The target is a HEAT repeat domain-containing protein from Actinomycetes.

Target sequence: MISSSRFVLKQDYSVRAVKRLAWDLDWDVVDFRREEAGAFVDIWITYDKRAEIHHVDDEPIGMRYLTVRGEGRDEVTQQIQEKCDLWSHEEARRGLKEAADRSQKLVALYAAALTAPGTQDDDFVGELRMAAMDEDPRVRQAVIIATGYLPWPGLTDLVGKS

Starting nanobody binder, numbered sequentially along its chain: QVQLQESGGGLVQAGGSLRLSCAASGRTFDVKTTGWFRQAPGKEREFVAAVIWKRGRTYYADSVKGRFTISRDNAKNTVFLQMNSLKPEDTAVYYCAGTDVYSYGGYPDEYDYWGKGTQVTVSS

The two are predicted to dock like this:
């Protein structure tokens, strides 16, 4: 079974840092963004062609992440985890609880959604339901958007509110 | 710490050829990609071509593919731009640039080191 893995980059982990990583790991470019607009910055492939790495700029939520697929995914995953500055799911959830302003709260919310496990976590569902009742309408909207990244049954009544 | 010096510009008739050189000195191991950019009066600076020193991969702007060839001489730390079938639209100041990352063009802000430029004028 071939599936993809996602690795959410910290806000200050630059496009140039990803390019340095690509150099160090001998990735080759498959495609790249020639204009500012676009869903990805770069698409890389390992030299042995066993894994593809997409550097995604998810502009609507202001997040950047790497997705990896292919037979070589596990090795690339280990390399990314060792070398990149990444959000963990636990860190993102802690950030959501501790956010000092709207901007921090939205980043943490999206980071938590993007890093969430494949199987439903009921505690996180509860946290999302609490955020869906937030005083700030921007936070409430962001919860709806964030559930689009989570195929969890316990979020079905939130999906599609837009 | 890296100096880039262009040479080989000049005046040439349409359909003619010209070869630009970019010699690097200083901490040349810091340069992993060397590129050529150009800027015509009243226009934005545009990417022309790049060579990545690892394995010598080359990239070209669509407007120059098939007419221009970028190459390198590792022993002399020099990059060349062979420009054939020149058109009046190729008239510009041509800049050599270097960076410490993969760069396949289009992003001048990725380049840290820049030459002073050399004028290329293609008359009709």
């Amino acid at each position: 079974m071939i599936s993809s893995s996602r690795f959410v980059l910290k806000q200050d982990y630059s496009v140039r840092a990803v390019k340095r990583l690509a150099w160090d790991l001998d990735w080759d470019v498959v495609d790249f963004r020639r204009e500012e607009a676009g869903a990805f910055v770069d698409i890389w492939i390992t030299y042995d062609k066993r894994a593809e790495i997409h550097h995604v700029d998810d502009e609507p939520i202001g997040m950047r992440y790497l997705t990896v697929r292919g037979e070589g995914r596990d090795e690339v995953t280990q390399q990314i985890q060792e070398k990149c500055d990444l959000w963990s799911h636990e860190e993102a959830r802690r950030g959501l609880k501790e956010a000092a302003d709207r901007s921090q709260k939205l980043v943490a919310l999206y980071a938590a959604a993007l890093t969430a496990p494949g199987t439903q976590d009921d505690d996180f569902v509860g946290e999302l339901r609490m955020a869906a009742m937030d005083e700030d309408p921007r936070v409430r909207q962001a919860v709806i958007i964030a559930t689009g990244y989570l195929p969890w049954p316990g979020l079905t009544d939130l999906v599609g509110k837009s | 710490q890296v100096q880039l010096q262009e040479s080989g510009g000049g005046l040439v008739q349409a359909g003619g050829s010209l070869r630009l050189s970019c010699a690097a000195s200083g901490r040349t191991f810091d340069v992993k990609t060397t590129g050529w950019f150009r800027q015509a009066p009243g226009k934005e600076r545009e990417f022309v071509a790049a060579v990545i020193w690892k394995r010598g991969r080359t990239y070209y702007a669509d407007s120059v593919k098939g007419r221009f060839t970028i190459s390198r001489d590792n022993a002399k730390n020099t990059v060349f731009l062979q420009m054939n079938s020149l058109k009046p639209e190729d008239t510009a100041v041509y800049y050599c640039a270097g960076t410490d990352v993969y760069s396949y063009g289009g992003y001048p802000d990725e380049y840290d080191y820049w030459g002073k430029g050399t004028q290329v004028t293609v008359s009709s």

Every structure and outcome here is a computed prediction, with nothing measured in a lab.

Q: Would K54->L in CDR2 and D100->T in CDR3 make the binder better?

A: Probably not; it looks far worse. The binder's K54 lies against target W23, hydrogen-bonds to its backbone and forms a salt bridge with target D26, while D100 pairs with target R16 and R20. Neutral replacements cannot keep those charge pairs, which may be why the variant has no reliable predicted placement.

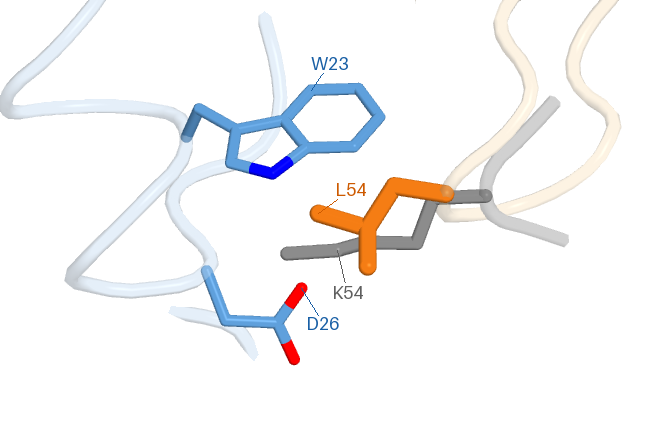
K54->L laid onto the earlier pose near target W23 and D26, with the old side chain gray, the new one orange and target residues blue. Dashes in these pictures mark polar contacts in a single prediction; the text counts only contacts that most of the models share.

Q: Say whether K32->A in CDR1, together with K54->F, raises binding.

A: It doesn't; predicted binding falls sharply. Both binder lysines rest against target W23. Alanine offers that ring little surface, and phenylalanine cannot pair with target D26. Either loss could matter, but the variant's position on the target is too uncertain to tell.

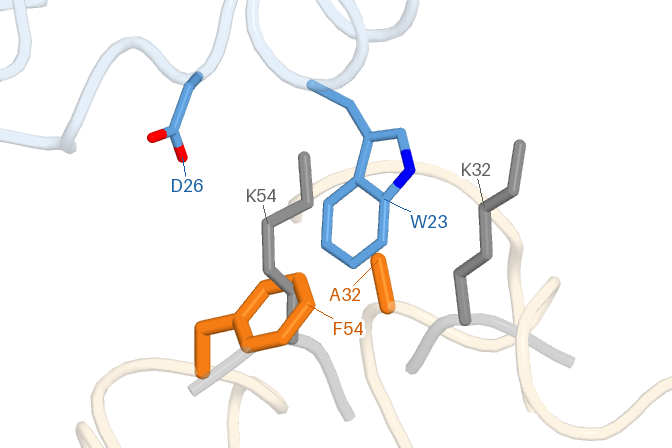
K54->F and K32->A near target W23 and D26.

Q: Is K32->I with R57->E in CDR2 harmful or helpful?

A: Very harmful, apparently. The binder's R57 forms a salt bridge with target D28, so glutamate would plausibly be repelled. Isoleucine may also fit target W23 less well than the flexible K32. No dependable pose emerges to check either idea.

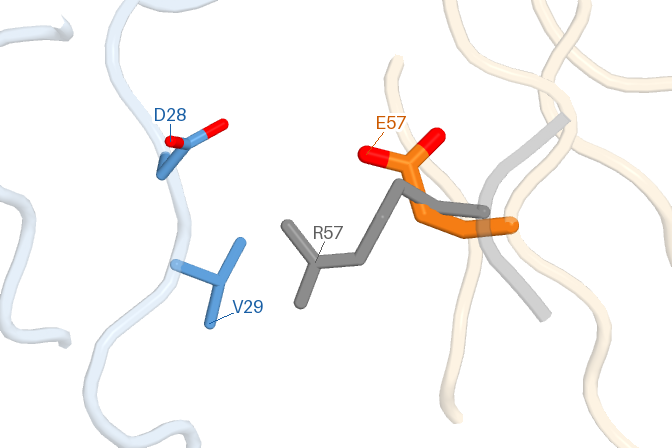
R57->E near target D28 and V29.

Q: If V101->I and D112->Y, both in CDR3, were the only differences from the running best, would binding remain the same?

A: No, it is predicted to increase, and this variant becomes the running best. V101 touches target R16, whereas the longer isoleucine also reaches K19 and R20 on that helix. Y112 trades a salt bridge with target R16 for a hydrogen bond and packing. Covering the carbon stems of these basic residues may help, though the binder's Y102 also shifts from target A22 and W27 toward D28 and V29.

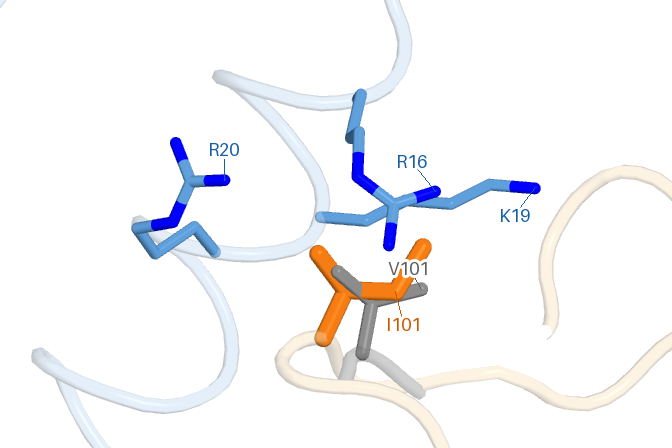
V101->I near target R16, K19 and R20.

Q: True or false: Y102->E and Y107->Q in CDR3 weaken binding.

A: True, modelled binding becomes much weaker, with no trustworthy pose. The binder's Y102 nestles against target D28, V29 and W44, while Y107 makes no consistent contact. Glutamate at 102 would remove a ring and bring negative charge near target D28, a plausible but unisolated cause.

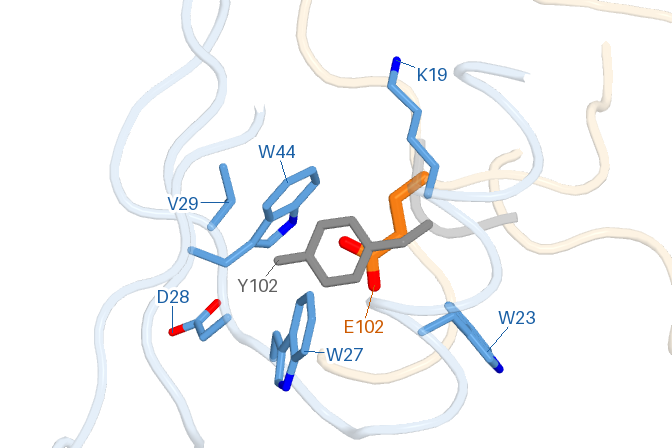
Y102->E near target W23, D28, V29 and W44.

Q: Would K54->R and Y102->I make the binder better?

A: Probably, yes, and both are carried forward. R54 keeps lysine's contacts with target W23 and restores the salt bridge to target D26, which K54 no longer makes in the running best. I102 gives up tyrosine's hydrogen bonds and settles against target A22, W23 and W44, a nonpolar patch that should suit it. The gain comes despite the binder's Y59 and Y104 losing some contacts.

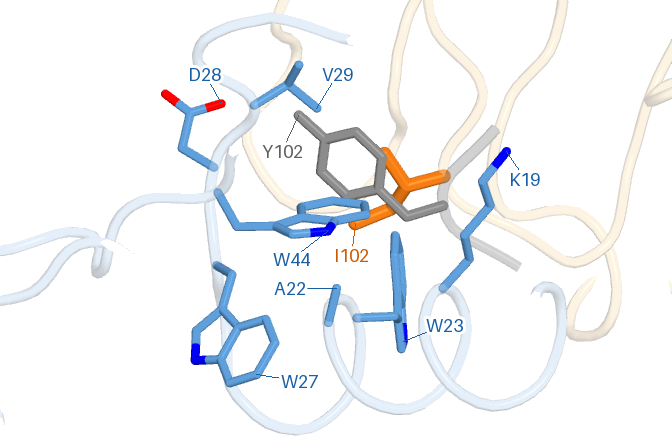
Y102->I near target A22, W23, D28, V29 and W44.

Q: Say whether K32->W with R57->K raises binding.

A: It doesn't; computed binding drops steeply. W32 still touches target W23 and adds target R20. K57, like arginine, pairs with target D28 and hydrogen-bonds to the backbone of target V29. These contacts do not explain the drop.

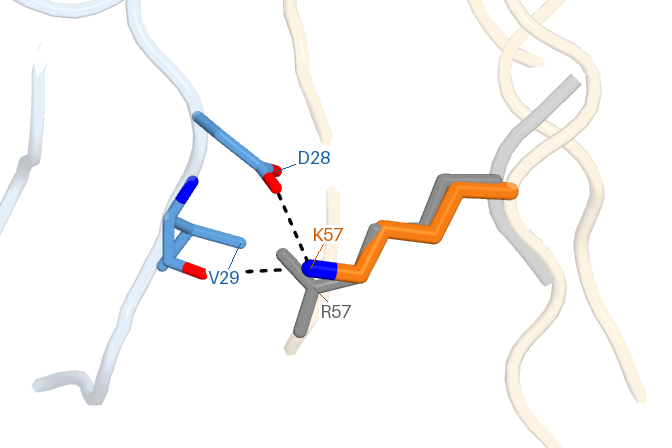
R57->K near target D28 and V29.

Q: Is I52->F in CDR2 with Y104->F in CDR3 harmful or helpful?

A: Harmful, apparently. The binder's I52 only grazes target W23, while F52 leans on target V29. Y104 touches target V29 and F32, but F104 keeps only F32. Perhaps the new ring at 52 displaces residue 104 from V29, although the substitutions' effects cannot be separated.

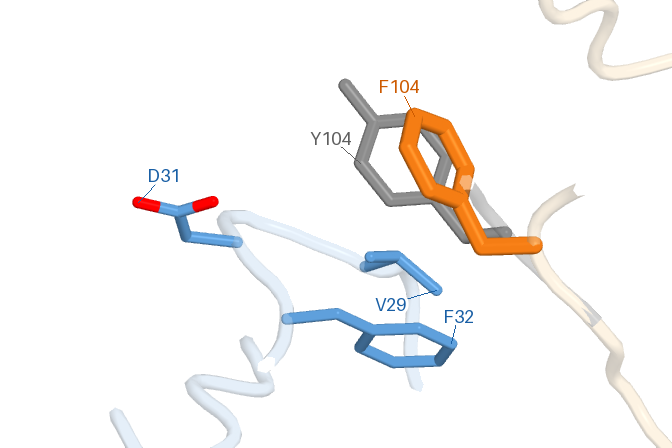
Y104->F near target V29, D31 and F32.

Q: If R55->Y in CDR2 and Y112->R were the only differences from the running best, would binding remain the same?

A: No, it is expected to decrease greatly. Y55 stays against target Y47 but replaces the salt bridge to target D26 with a hydrogen bond. R112 puts positive charge beside target R16, where tyrosine had packed, and the binder's T99 loses its hydrogen bond to that arginine. Both substitutions seem to spoil the charge matching.

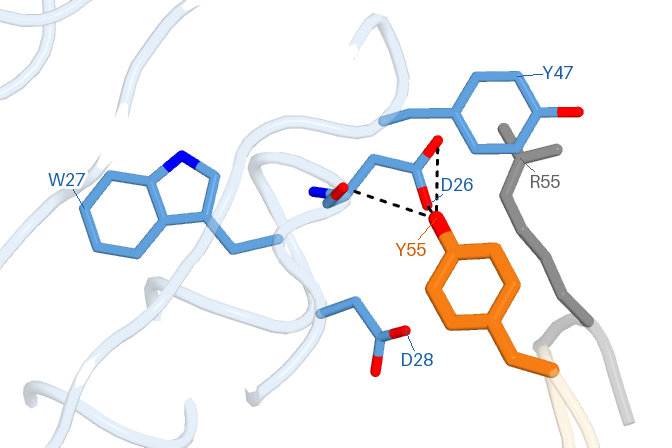
R55->Y near target D26, D28 and Y47.

Q: True or false: Y104->S and Y112->D weaken binding.

A: False; predicted binding barely shifts, and the running best stays. The small S104 loses target V29 but still touches target F32. D112 exchanges tyrosine's packing and hydrogen bond for a salt bridge with target R16. Both substitutions may be mild here, or their effects may cancel.

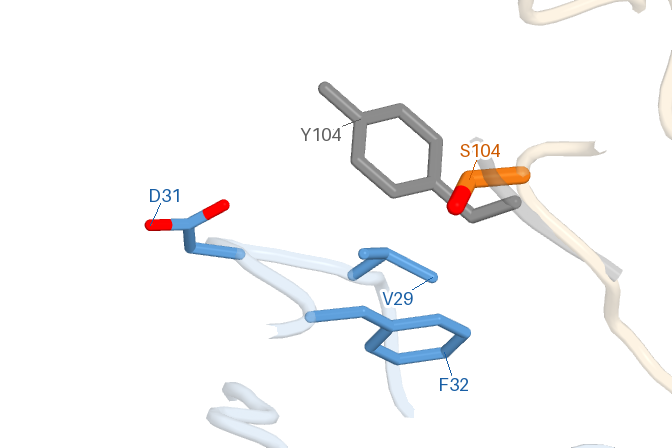
Y104->S near target V29, D31 and F32.

Q: Would K32->Y with Y59->V in CDR2 make the binder better?

A: Probably not; it looks much worse. Y32 lies against target W23 as lysine does, and neither residue at binder position 59 touches the target consistently. The contacts leave this result unexplained.

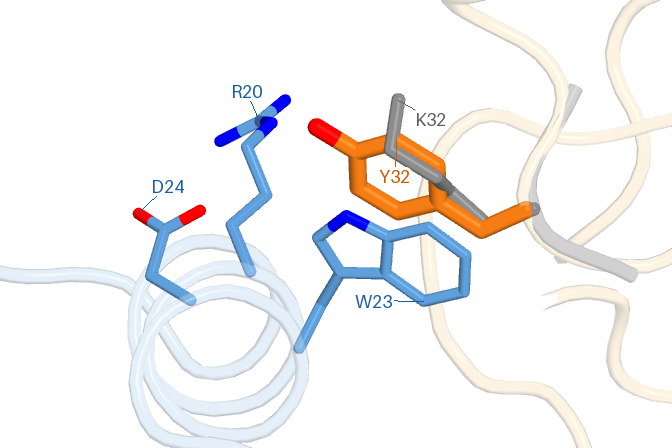
K32->Y near target R20, W23 and D24.

Q: Say whether D100->E with I102->R raises binding.

A: It doesn't; predicted binding is far lower, and no convincing complex emerges. Arginine would bring charge to the nonpolar patch of target A22, W23 and W44 that I102 covers. Glutamate keeps D100's charge, but its extra length could misalign the salt bridges with target R16 and R20.

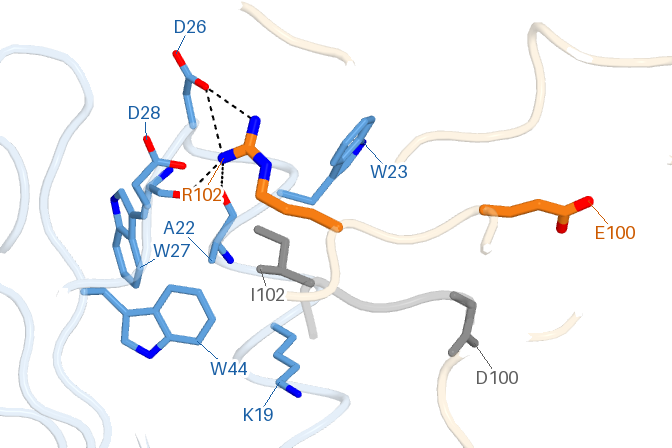
I102->R and D100->E, with target K19, A22, W23 and W44 among the residues drawn.

Q: Is I101->Y with E110->L in CDR3 harmful or helpful?

A: Severely harmful, apparently. I101 fits against target R16 and K19, where tyrosine may be too bulky, and leucine cannot keep E110's salt bridge with target K19. Both explanations are tentative, since the variant cannot be placed reliably.

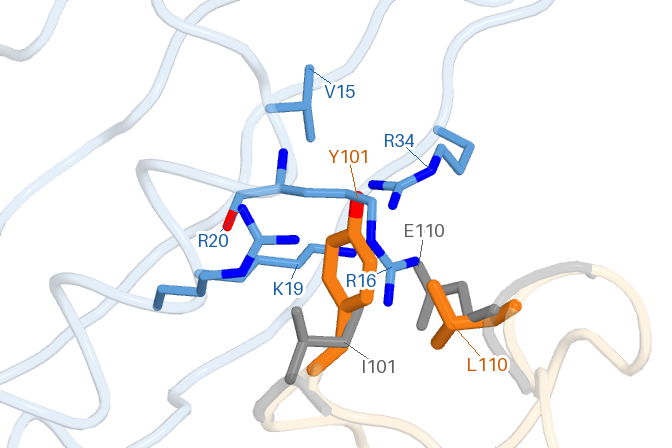
I101->Y and E110->L laid onto the earlier pose near target R16, K19 and R20.

Q: If I102->D and Y112->D were the only differences from the running best, would binding remain the same?

A: No, modelled binding decreases. D102 retains target W23 but loses isoleucine's contacts with target A22 and W44, while D112 again swaps tyrosine's contacts for a salt bridge with target R16. Since Y112->D is tolerated alongside Y104->S, suspicion falls on the charge at 102.

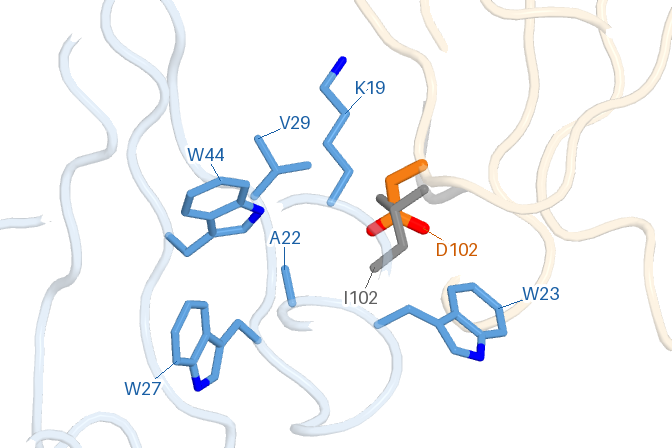
I102->D near target A22, W23 and W44.

Q: True or false: R57->Y and Y104->F weaken binding.

A: False, predicted binding grows stronger, giving a new running best. Y57 gives up arginine's salt bridge and hydrogen bond to lie against target D28, and the binder's R55 takes over pairing with that aspartate. Without tyrosine's hydroxyl, F104 keeps target V29 and F32 and adds K19, D42 and W44, suggesting a snugger fit. The same substitution accompanies a loss when paired with I52->F, so its value may depend on its neighbours.

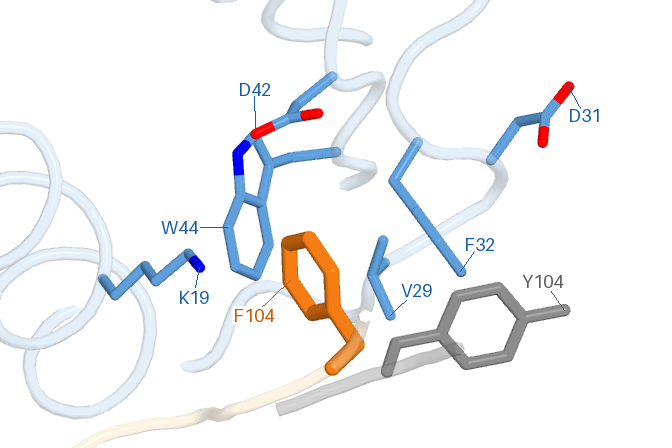
Y104->F near target K19, V29, F32, D42 and W44.

Q: Would I101->V and F104->S make the binder better?

A: Probably not; it looks far worse. The shorter V101 no longer reaches target R20, and S104 keeps only target F32 from phenylalanine's broad footprint. The binder's T99 also loses its hydrogen bond to target R16. Serine at 104 is tolerated in an earlier variant, but here it may have more packing to lose.

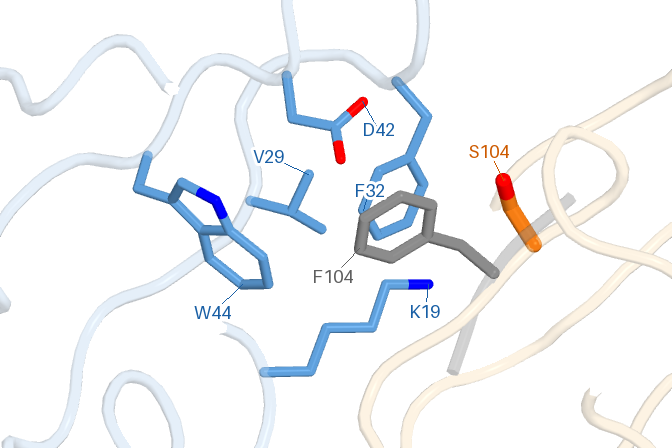
F104->S near target K19, V29, F32, D42 and W44.

The best design overall carries K54->R, R57->Y, V101->I, Y102->I, Y104->F and D112->Y, and is predicted to bind far better than the start.

Final sequence: QVQLQESGGGLVQAGGSLRLSCAASGRTFDVKTTGWFRQAPGKEREFVAAVIWRRGYTYYADSVKGRFTISRDNAKNTVFLQMNSLKPEDTAVYYCAGTDIISFGGYPDEYYYWGKGTQVTVSS

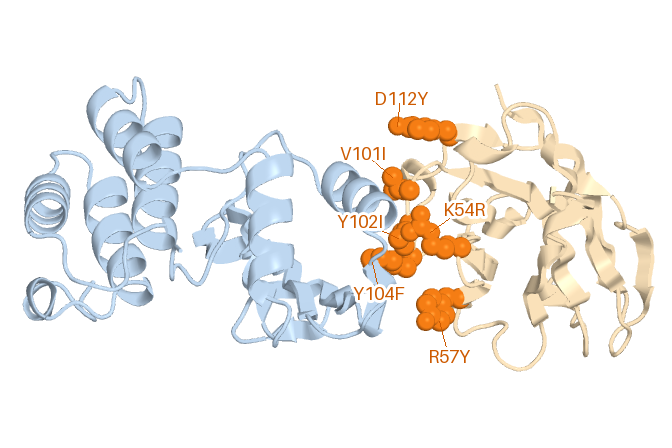
The final complex, with the target pale blue, the binder pale orange and side chains that differ from the start as orange spheres.

Because substitutions come in pairs, preferences at single positions remain inferences. The predictions favor a nonpolar core in CDR3: isoleucine at 101 along target R16, K19 and R20, isoleucine at 102 on target A22, W23 and W44, and phenylalanine at 104 against target V29, F32 and W44. Around it, the binder's T99, D100 and Y112 hold target R16, and E110 pairs with target K19. In CDR2, they favor arginines at 54 and 55 facing the target's acidic D26 and D28, with tyrosine at 57 against D28.

They disfavor variants that put charge at binder position 102, place like charges beside target D28 or R16, or neutralize binder positions 54, 55, 100 or 110. They also favor keeping the binder's K32 against target W23, since every variant replacing it fares far worse.